Biochemist: The surface this nanobody covers is a largely helical face of a response regulatory domain-containing protein from Pedobacter antarcticus.

The target sequence is MKSTTTLNIVIVDDNLIYQRIISYSLKQNSYNILFQAENGQDCLDQLRQSVVLPHLIILDLDMPVMNGYDTAIHLKASWPAIKIIAYSSTEDPKAFQKIMANGADHFVSKGNDIQELIRKIAQLIIPEVNENIQNGWRKV

The starting nanobody is EVKLVESGGGLVQPGGSLRLSCAASGSISSYMFIGWYRQTPGKQRDLVADIQGDGTLYYGDSVKGRFTISRDNTKNTVYLQMNSLKPEDTAVYYCYGLGFSLKEYWGQGTQVTVSS

This is the structural model for those sequences.
């Protein structure tokens, strides 16, 4: 149980089964889901209205209305501190390079063990937690 | 070999009830989700209800209060009790399981027809 820091995560995916897979897995790991969006435009609209910002967005690439590639550009332009993990089943061999160039922090393929996504989330958070521990140690 | 086998579909009048059964090979605790989808012609499969690995139950909005999902772990069977049936509930009902490896399992489907 992590009682001192609430880590807010947003799920952006147009596939309802994957929204539920990700949501279940995040809850089992005690992460907070700030909101869920069905495409990039929905994500941006909810962020503009949100009082609390997420630490991390789990972002699908192939979505209607606004795909994940365009969404990442907008996210980095407007909220550059939000971390982005691309989580996609795309078979486009250029997808990794394109989304990383648009500002994603990691890419995880769908169809593999969901624990790969969970491990990548922990990697993004653990370095931040380790930095805060080191700073707190200097104060003591 | 993983196998999901539905039974209990049929023809029923509006306001009636049916109980669907899904016999699963292996332990039902090995599924992240296990439950029911339905499909009407020309539409995508819709989630009706399922049981999550932590025991949490989910119901689609159109069936809340009318349908009840349950399980019998000793028989490895999931049940869908469908009450107050409406013509709009007419569909092929599929048993669905999602393993923790994210492998999907689908039954063959059973027809439910609500008609006078």
């Amino acid at each position: 149980m992590k009682s001192t820091t609430t880590l807010n995560i947003v799920i952006v995916d147009d596939n309802l089964i994957y929204q539920r897979i990700i949501s279940y897995s995040l809850k089992q790991n005690s992460y907070n889901i700030l909101f869920q969006a069905e495409n990039g435009q929905d994500c941006l609209d909810q962020l503009r209205q949100s009082v609390v910002l997420p630490h991390l967005i789990i972002l699908d690439l192939d979505m209607p209305v606004m795909n994940g590639y365009d969404t990442a550009i907008h996210l980095k332009a407007s909220w550059p501190a939000i971390k982005i993990i691309a989580y996609s089943s795309t078979e486009d061999p250029k997808a990794f390079q394109k989304i990383m160039a648009n500002g994603a922090d990691h890419f995880v393929s769908k169809g593999n063990d969901i624990q790969e996504l969970i491990r990548k989330i922990a990697q993004l958070i653990i370095p931040e937690v380790n930095e805060n521990i080191q700073n707190g140690w200097r104060k003591v | 070999e993983v196998k999901l086998v539905e039974s209990g579909g049929g023809l029923v009048q509006p306001g009636g009830s049916l109980r669907l059964s899904c016999a699963a090979s292996g332990s039902i605790s090995s599924y992240m989700f296990i439950g029911w989808y339905r499909q009407t012609p020309g539409k995508q499969r819709d989630l009706v209800a399922d049981i999550q690995g932590d025991g949490t139950l989910y119901y689609g909005d159109s069936v809340k209060g009318r349908f009840t999902i349950s399980r019998d772990n000793t028989k490895n069977t999931v049940y869908l009790q469908m009450n107050s049936l409406k013509p709009e509930d007419t569909a092929v009902y599929y048993c669905y399981g999602l393993g923790f490896s994210l492998k999907e399992y689908w039954g063959q489907g059973t027809q439910v027809t609500v008609s006078s």

Numbering is sequential along each chain, with no antibody scheme. How do they meet?

Structural biologist: Every verdict on binding comes from a computed assessment of a modelled interface, so neither structures nor outcomes are measured. The target presents Y18, I21 and Y24, flanked by charged R20 and polar Q28. All three binder CDRs reach this face, with CDR2's D50 forming a salt bridge to R20.

Biochemist: The first mutant combines F33Y and L102M. In CDR1, F33 rests against the target's R20, I21 and Y24; in CDR3, L102 meets Y18 and I21. What happens?

Structural biologist: The pair is predicted to be severely damaging. No reliable binding arrangement emerges, so neither mutation can be singled out. The starting design remains the running best.

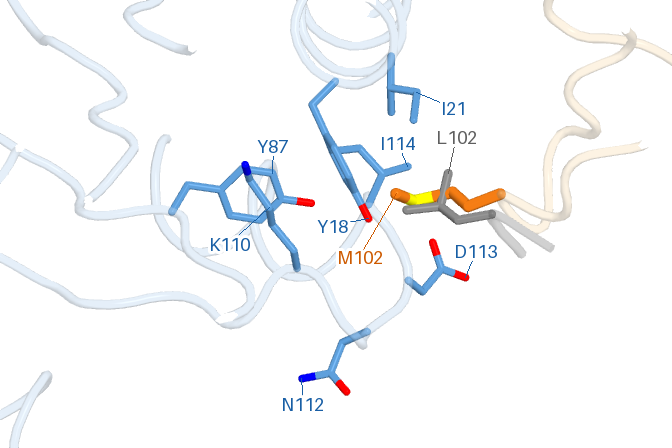
L102M near target Y18 and I21, with the old side chain gray, the new one orange and target residues blue. The close-ups each come from a single predicted structure, whose polar contacts are dashed; the text goes by what most predictions agree on, which may be fewer bonds.

Biochemist: What about D54L, Y96Q and F100V? D54 in CDR2 touches the target's Y24 and hydrogen-bonds to Q28. In CDR3, Y96 grazes I17, and F100 brushes Y24 and D113.

Structural biologist: This mutant is predicted to bind far more weakly, and its placement is uncertain. Leucine cannot make aspartate's hydrogen bond, though the other mutations may matter as much.

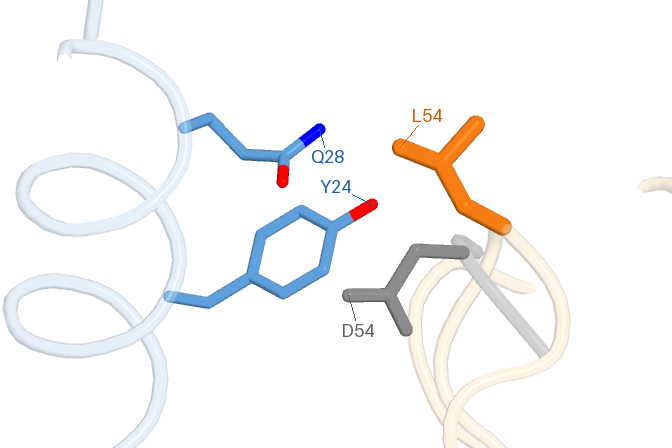
D54L beside target Y24 and Q28.

Biochemist: And Q52E alone? This CDR2 glutamine lies against the target's Y24.

Structural biologist: It is predicted to strengthen binding and becomes the running best. E52 keeps the Y24 contact and adds a salt bridge to R20. The binder's Y58 also settles against R20, while D54 loses its hydrogen bond to Q28. A second carboxylate beside the positive arginine probably outweighs that loss.

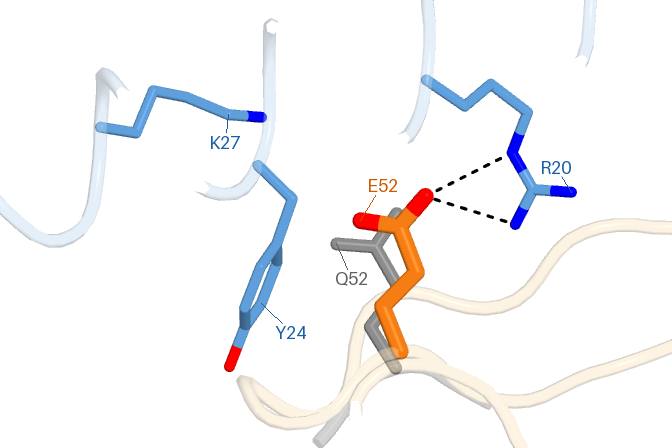
Q52E with target R20, Y24 and K27.

Biochemist: On that background, how do G53A, L98V and E104Q fare? G53 in CDR2 skims the target's Y24. In CDR3, L98 touches I21, and E104 has no consistent partner.

Structural biologist: Together they are predicted to be advantageous, and all three enter the running best. The binder shifts: V98 still meets I21, Q104 and Y96 lie against I17, and framework L47 reaches L16 and R20. A53 makes no lasting contact, M32 leaves I21, and D54 leaves Y24. Better coverage of hydrophobic L16 and I17 may explain the gain, but no single mutation can take the credit.

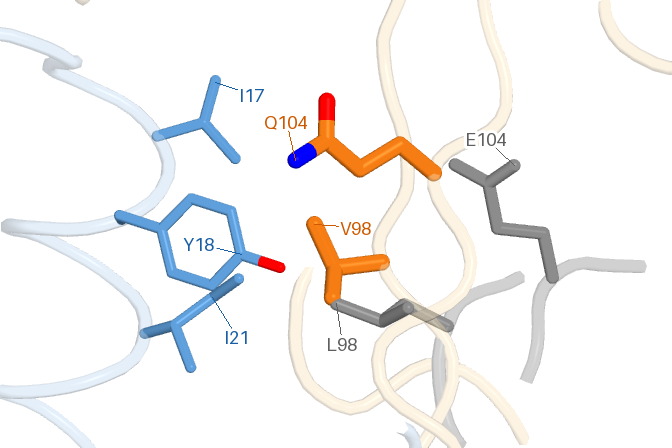
L98V and E104Q with target I17, Y18 and I21.

Biochemist: Take F33Y, V98A and L102I. All three old side chains touch the target's I21; F33 also meets R20 and Y24, and L102 now reaches N112 and I114.

Structural biologist: Binding is predicted to weaken sharply, with no dependable model of the complex. Adding a hydroxyl, trimming a side chain and moving a branch could each disturb the fit around I21.

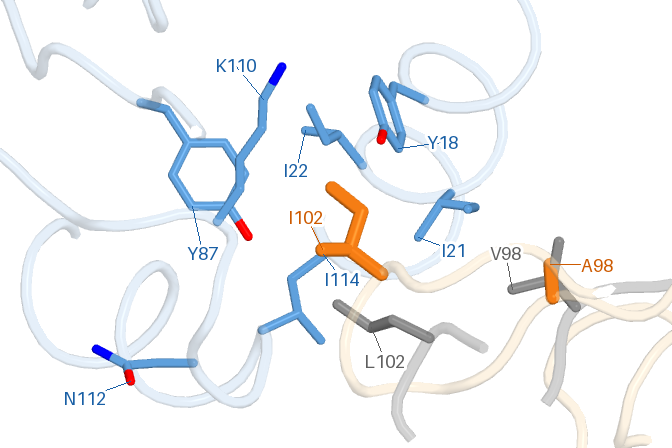
L102I and V98A near target I21, N112 and I114.

Biochemist: What does M32F do? This CDR1 methionine contacts the target's Y24.

Structural biologist: That mutation alone is predicted to be highly damaging, and the binder finds no convincing position. Phenylalanine is hydrophobic too, so I suspect shape: a rigid ring may not fit where a flexible chain does.

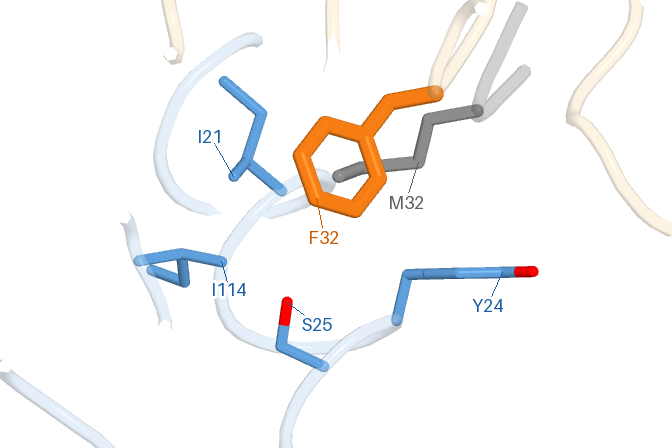
M32F near target I21, Y24 and I114.

Biochemist: How about M32W, E52F and Y96Q? M32 and E52 both touch the target's Y24, E52 pairs with R20, and Y96 covers I17.

Structural biologist: The mutant is predicted to bind much more weakly, without a trustworthy arrangement. It removes a charge needed for the salt bridge, a ring that covers I17 and the flexible methionine, so there are several possible causes.

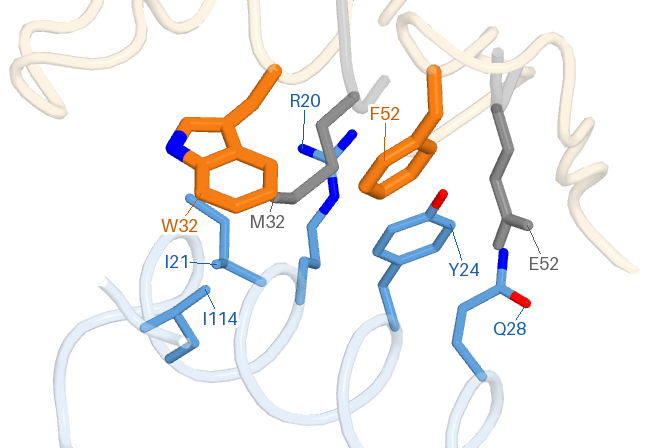
E52F and M32W near target R20, I21 and Y24.

Biochemist: And M32Y by itself, again replacing the methionine against the target's Y24?

Structural biologist: It too is predicted to weaken binding greatly, leaving the placement unresolved. A hydroxyl does not rescue the ring, which fits the idea of a shape mismatch.

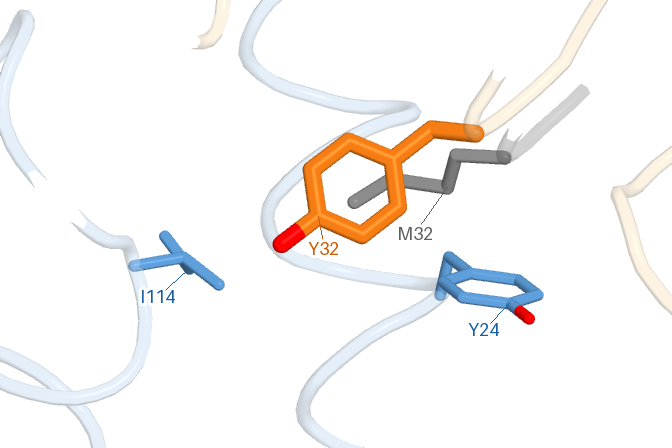
M32Y with target Y24 and I114.

Biochemist: What of F33Q, replacing the ring that spans the target's R20, I21 and Y24?

Structural biologist: The change is predicted to be very damaging, and no credible complex forms in the model. A polar amide is probably a poor cover for I21 and the hydrocarbon parts of its neighbours.

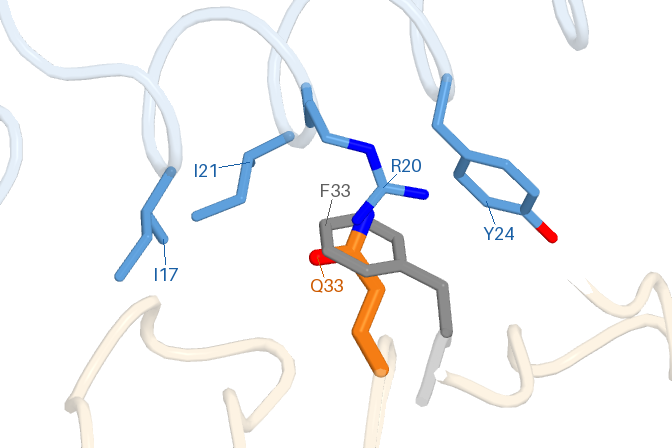
F33Q among target I17, R20, I21 and Y24.

Biochemist: In CDR3, consider F100W, S101Y and L102Y. F100 brushes the target's Y24 and N112, S101 skims the G111 to D113 loop, and L102 meets I21, N112 and I114.

Structural biologist: These are predicted to weaken binding substantially. W100 has no stable partner, Y101 only grazes D113, and Y102 keeps I21 and I114 but loses N112. The binder's Y37 picks up I17. The larger rings seem to add bulk without improving the fit.

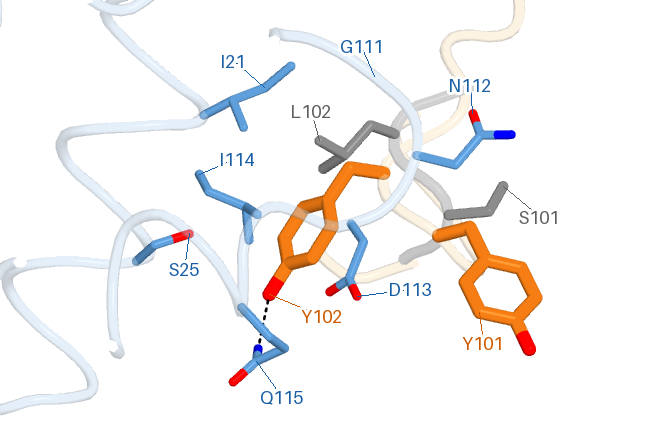
L102Y and S101Y near target I21, N112, D113 and I114.

Biochemist: What happens with F33Y and F100V? F33 lies across the target's R20, I21 and Y24, while F100 lightly touches Y24 and N112.

Structural biologist: This pair is predicted to bind far more weakly, with no reliable placement. Every mutant carrying F33Y has fared badly, perhaps because the hydroxyl is hard to accommodate, but it never appears alone.

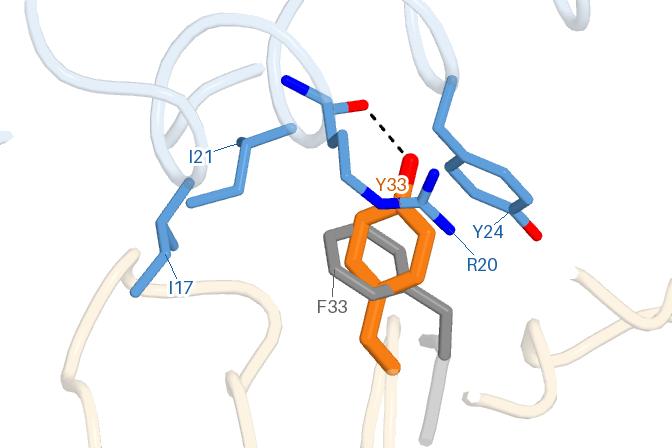
F33Y among target I17, R20, I21 and Y24.

Biochemist: And E52F alone, replacing the glutamate that pairs with the target's R20 and touches Y24?

Structural biologist: It is predicted to be strongly damaging. F52 contacts both residues but cannot form the salt bridge. M32 regains I21 and D54 regains its hydrogen bond to Q28, while L102 loses N112. Since glutamate outperforms both glutamine and phenylalanine, its charge is probably what counts.

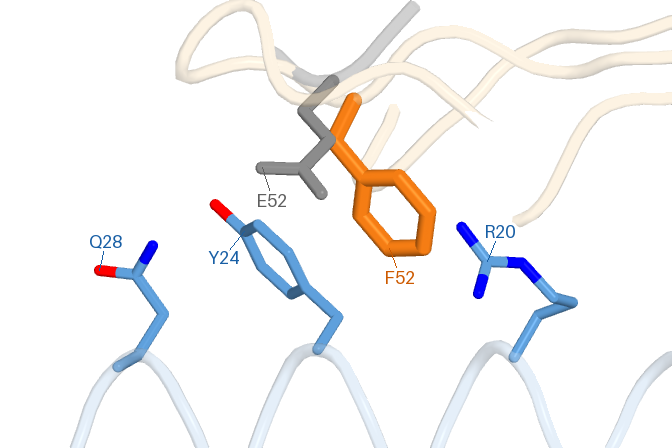
E52F with target R20, Y24 and Q28.

Biochemist: How does M32I compare with methionine against the target's Y24?

Structural biologist: Binding is predicted to weaken markedly. I32 still touches Y24, and the binder's Y37 gains I17, but L102 loses N112. The contacts hardly explain so large a drop; branching near the backbone may suit this site as poorly as a ring.

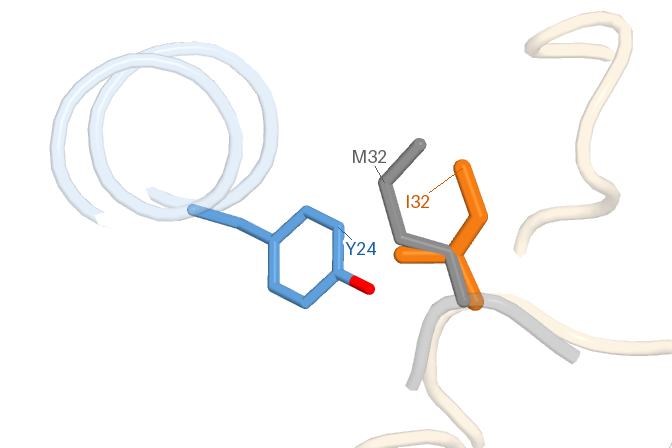
M32I beside target Y24.

Biochemist: What about F33L with T56G? F33 covers the target's R20, I21 and Y24, and T56 in CDR2 has no regular contact.

Structural biologist: This mutant is predicted to bind more tightly and becomes the running best. L33 keeps R20 and I21 but gives up Y24, and G56 has no steady partner. M32 returns to I21, and D54 hydrogen-bonds to Q28 again. A smaller hydrophobic side chain may let its neighbours settle, or glycine may relax CDR2; the two effects cannot be separated.

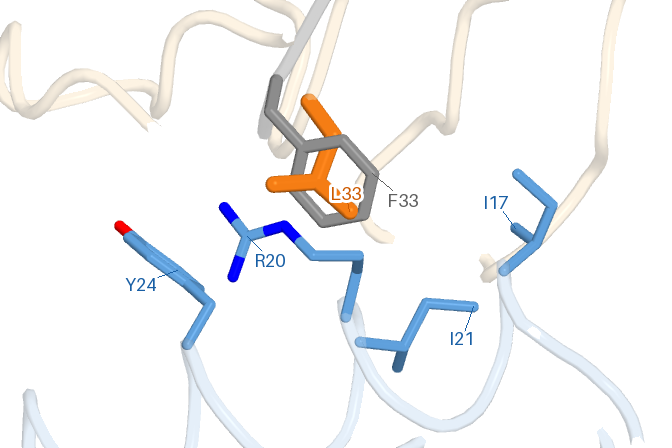
F33L among target I17, R20, I21 and Y24.

Biochemist: From there, what does Y58N do? This CDR2 tyrosine leans on the target's R20.

Structural biologist: It is predicted to be heavily damaging. N58 still reaches R20 and the binder's Y37 gains I17, but L47 loses L16. An aromatic face probably supports the arginine better than a small amide can.

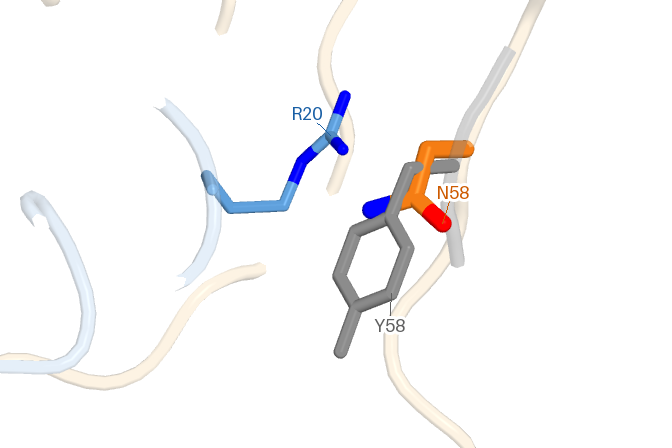
Y58N beside target R20.

Biochemist: And V98M with S101T? V98 sits against the target's I21, and S101 grazes G111 and N112.

Structural biologist: The combination is predicted to weaken binding considerably. M98 keeps I21, whereas T101 has no persistent contact. The binder's Y37 gains I17, but L47 loses L16 and D54 loses its bond to Q28. Either larger side chain might nudge the binder out of position.

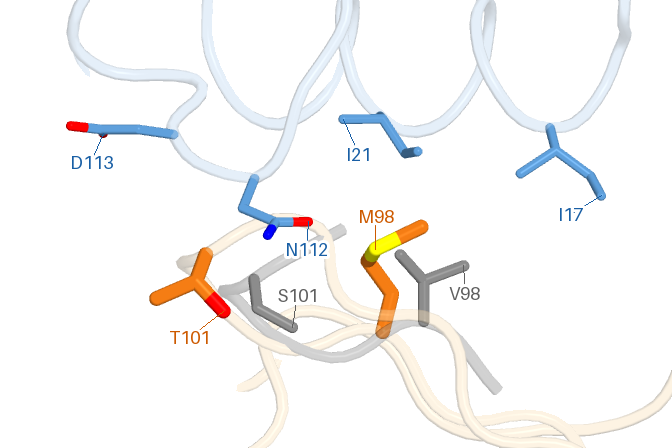
V98M and S101T near target I17, I21, N112 and D113.

Biochemist: How do M32V and F100M fare? M32 touches the target's I21 and Y24, and F100 brushes Y24 and N112.

Structural biologist: This mutant is predicted to bind much more weakly. V32 retains only Y24, and M100 makes no consistent contact. Valine may be too short to reach I21, although losing the ring at binder position 100 could also contribute.

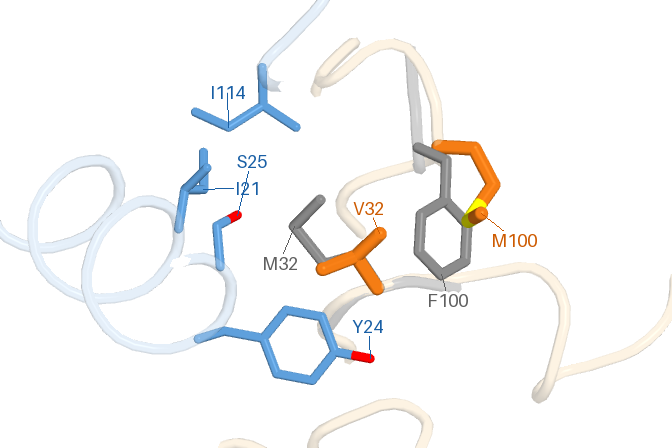
M32V and F100M near target I21, Y24 and I114.

Biochemist: Which design is best overall?

Structural biologist: The one carrying F33L, Q52E, G53A, T56G, L98V and E104Q. It is predicted to bind far more tightly than the start, and its interface is modelled with confidence.

Its sequence is EVKLVESGGGLVQPGGSLRLSCAASGSISSYMLIGWYRQTPGKQRDLVADIEADGGLYYGDSVKGRFTISRDNTKNTVYLQMNSLKPEDTAVYYCYGVGFSLKQYWGQGTQVTVSS

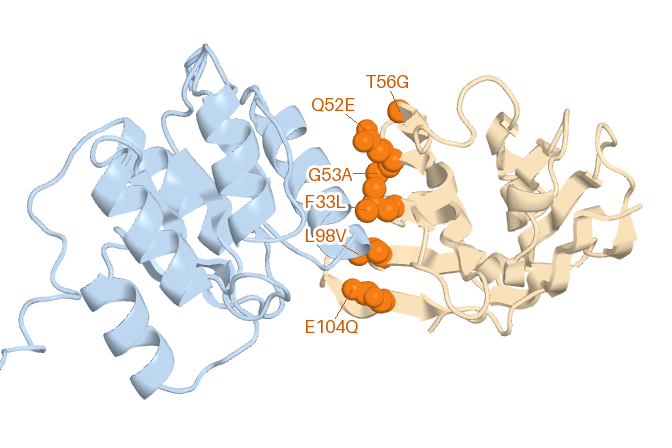
The final complex, with the target pale blue, the binder pale orange and side chains that differ from the start as orange spheres.

Biochemist: So what does this target want from a binder?

Structural biologist: The predictions favor acidic and aromatic partners for the target's R20: salt bridges from binder D50 and E52, with Y58 alongside. For I21 and Y24, they favor flexible methionine at binder position 32, with the modest aliphatic side chains L33 and V98 against I21, though those two arrive with other mutations.

Around that centre, the favored design sets L47 against the target's L16, and Y96, Q104 and framework W106 against I17. L102 meets N112 and I114, and D54 hydrogen-bonds to Q28.

The predictions argue most clearly against phenylalanine, tyrosine or isoleucine at binder position 32, glutamine at 33, losing the charge at 52 and swapping the ring at 58 for a small amide. Tyrosine at 33 and extra bulk at 100 to 102 also look unfavorable, but only on the evidence of combined mutations.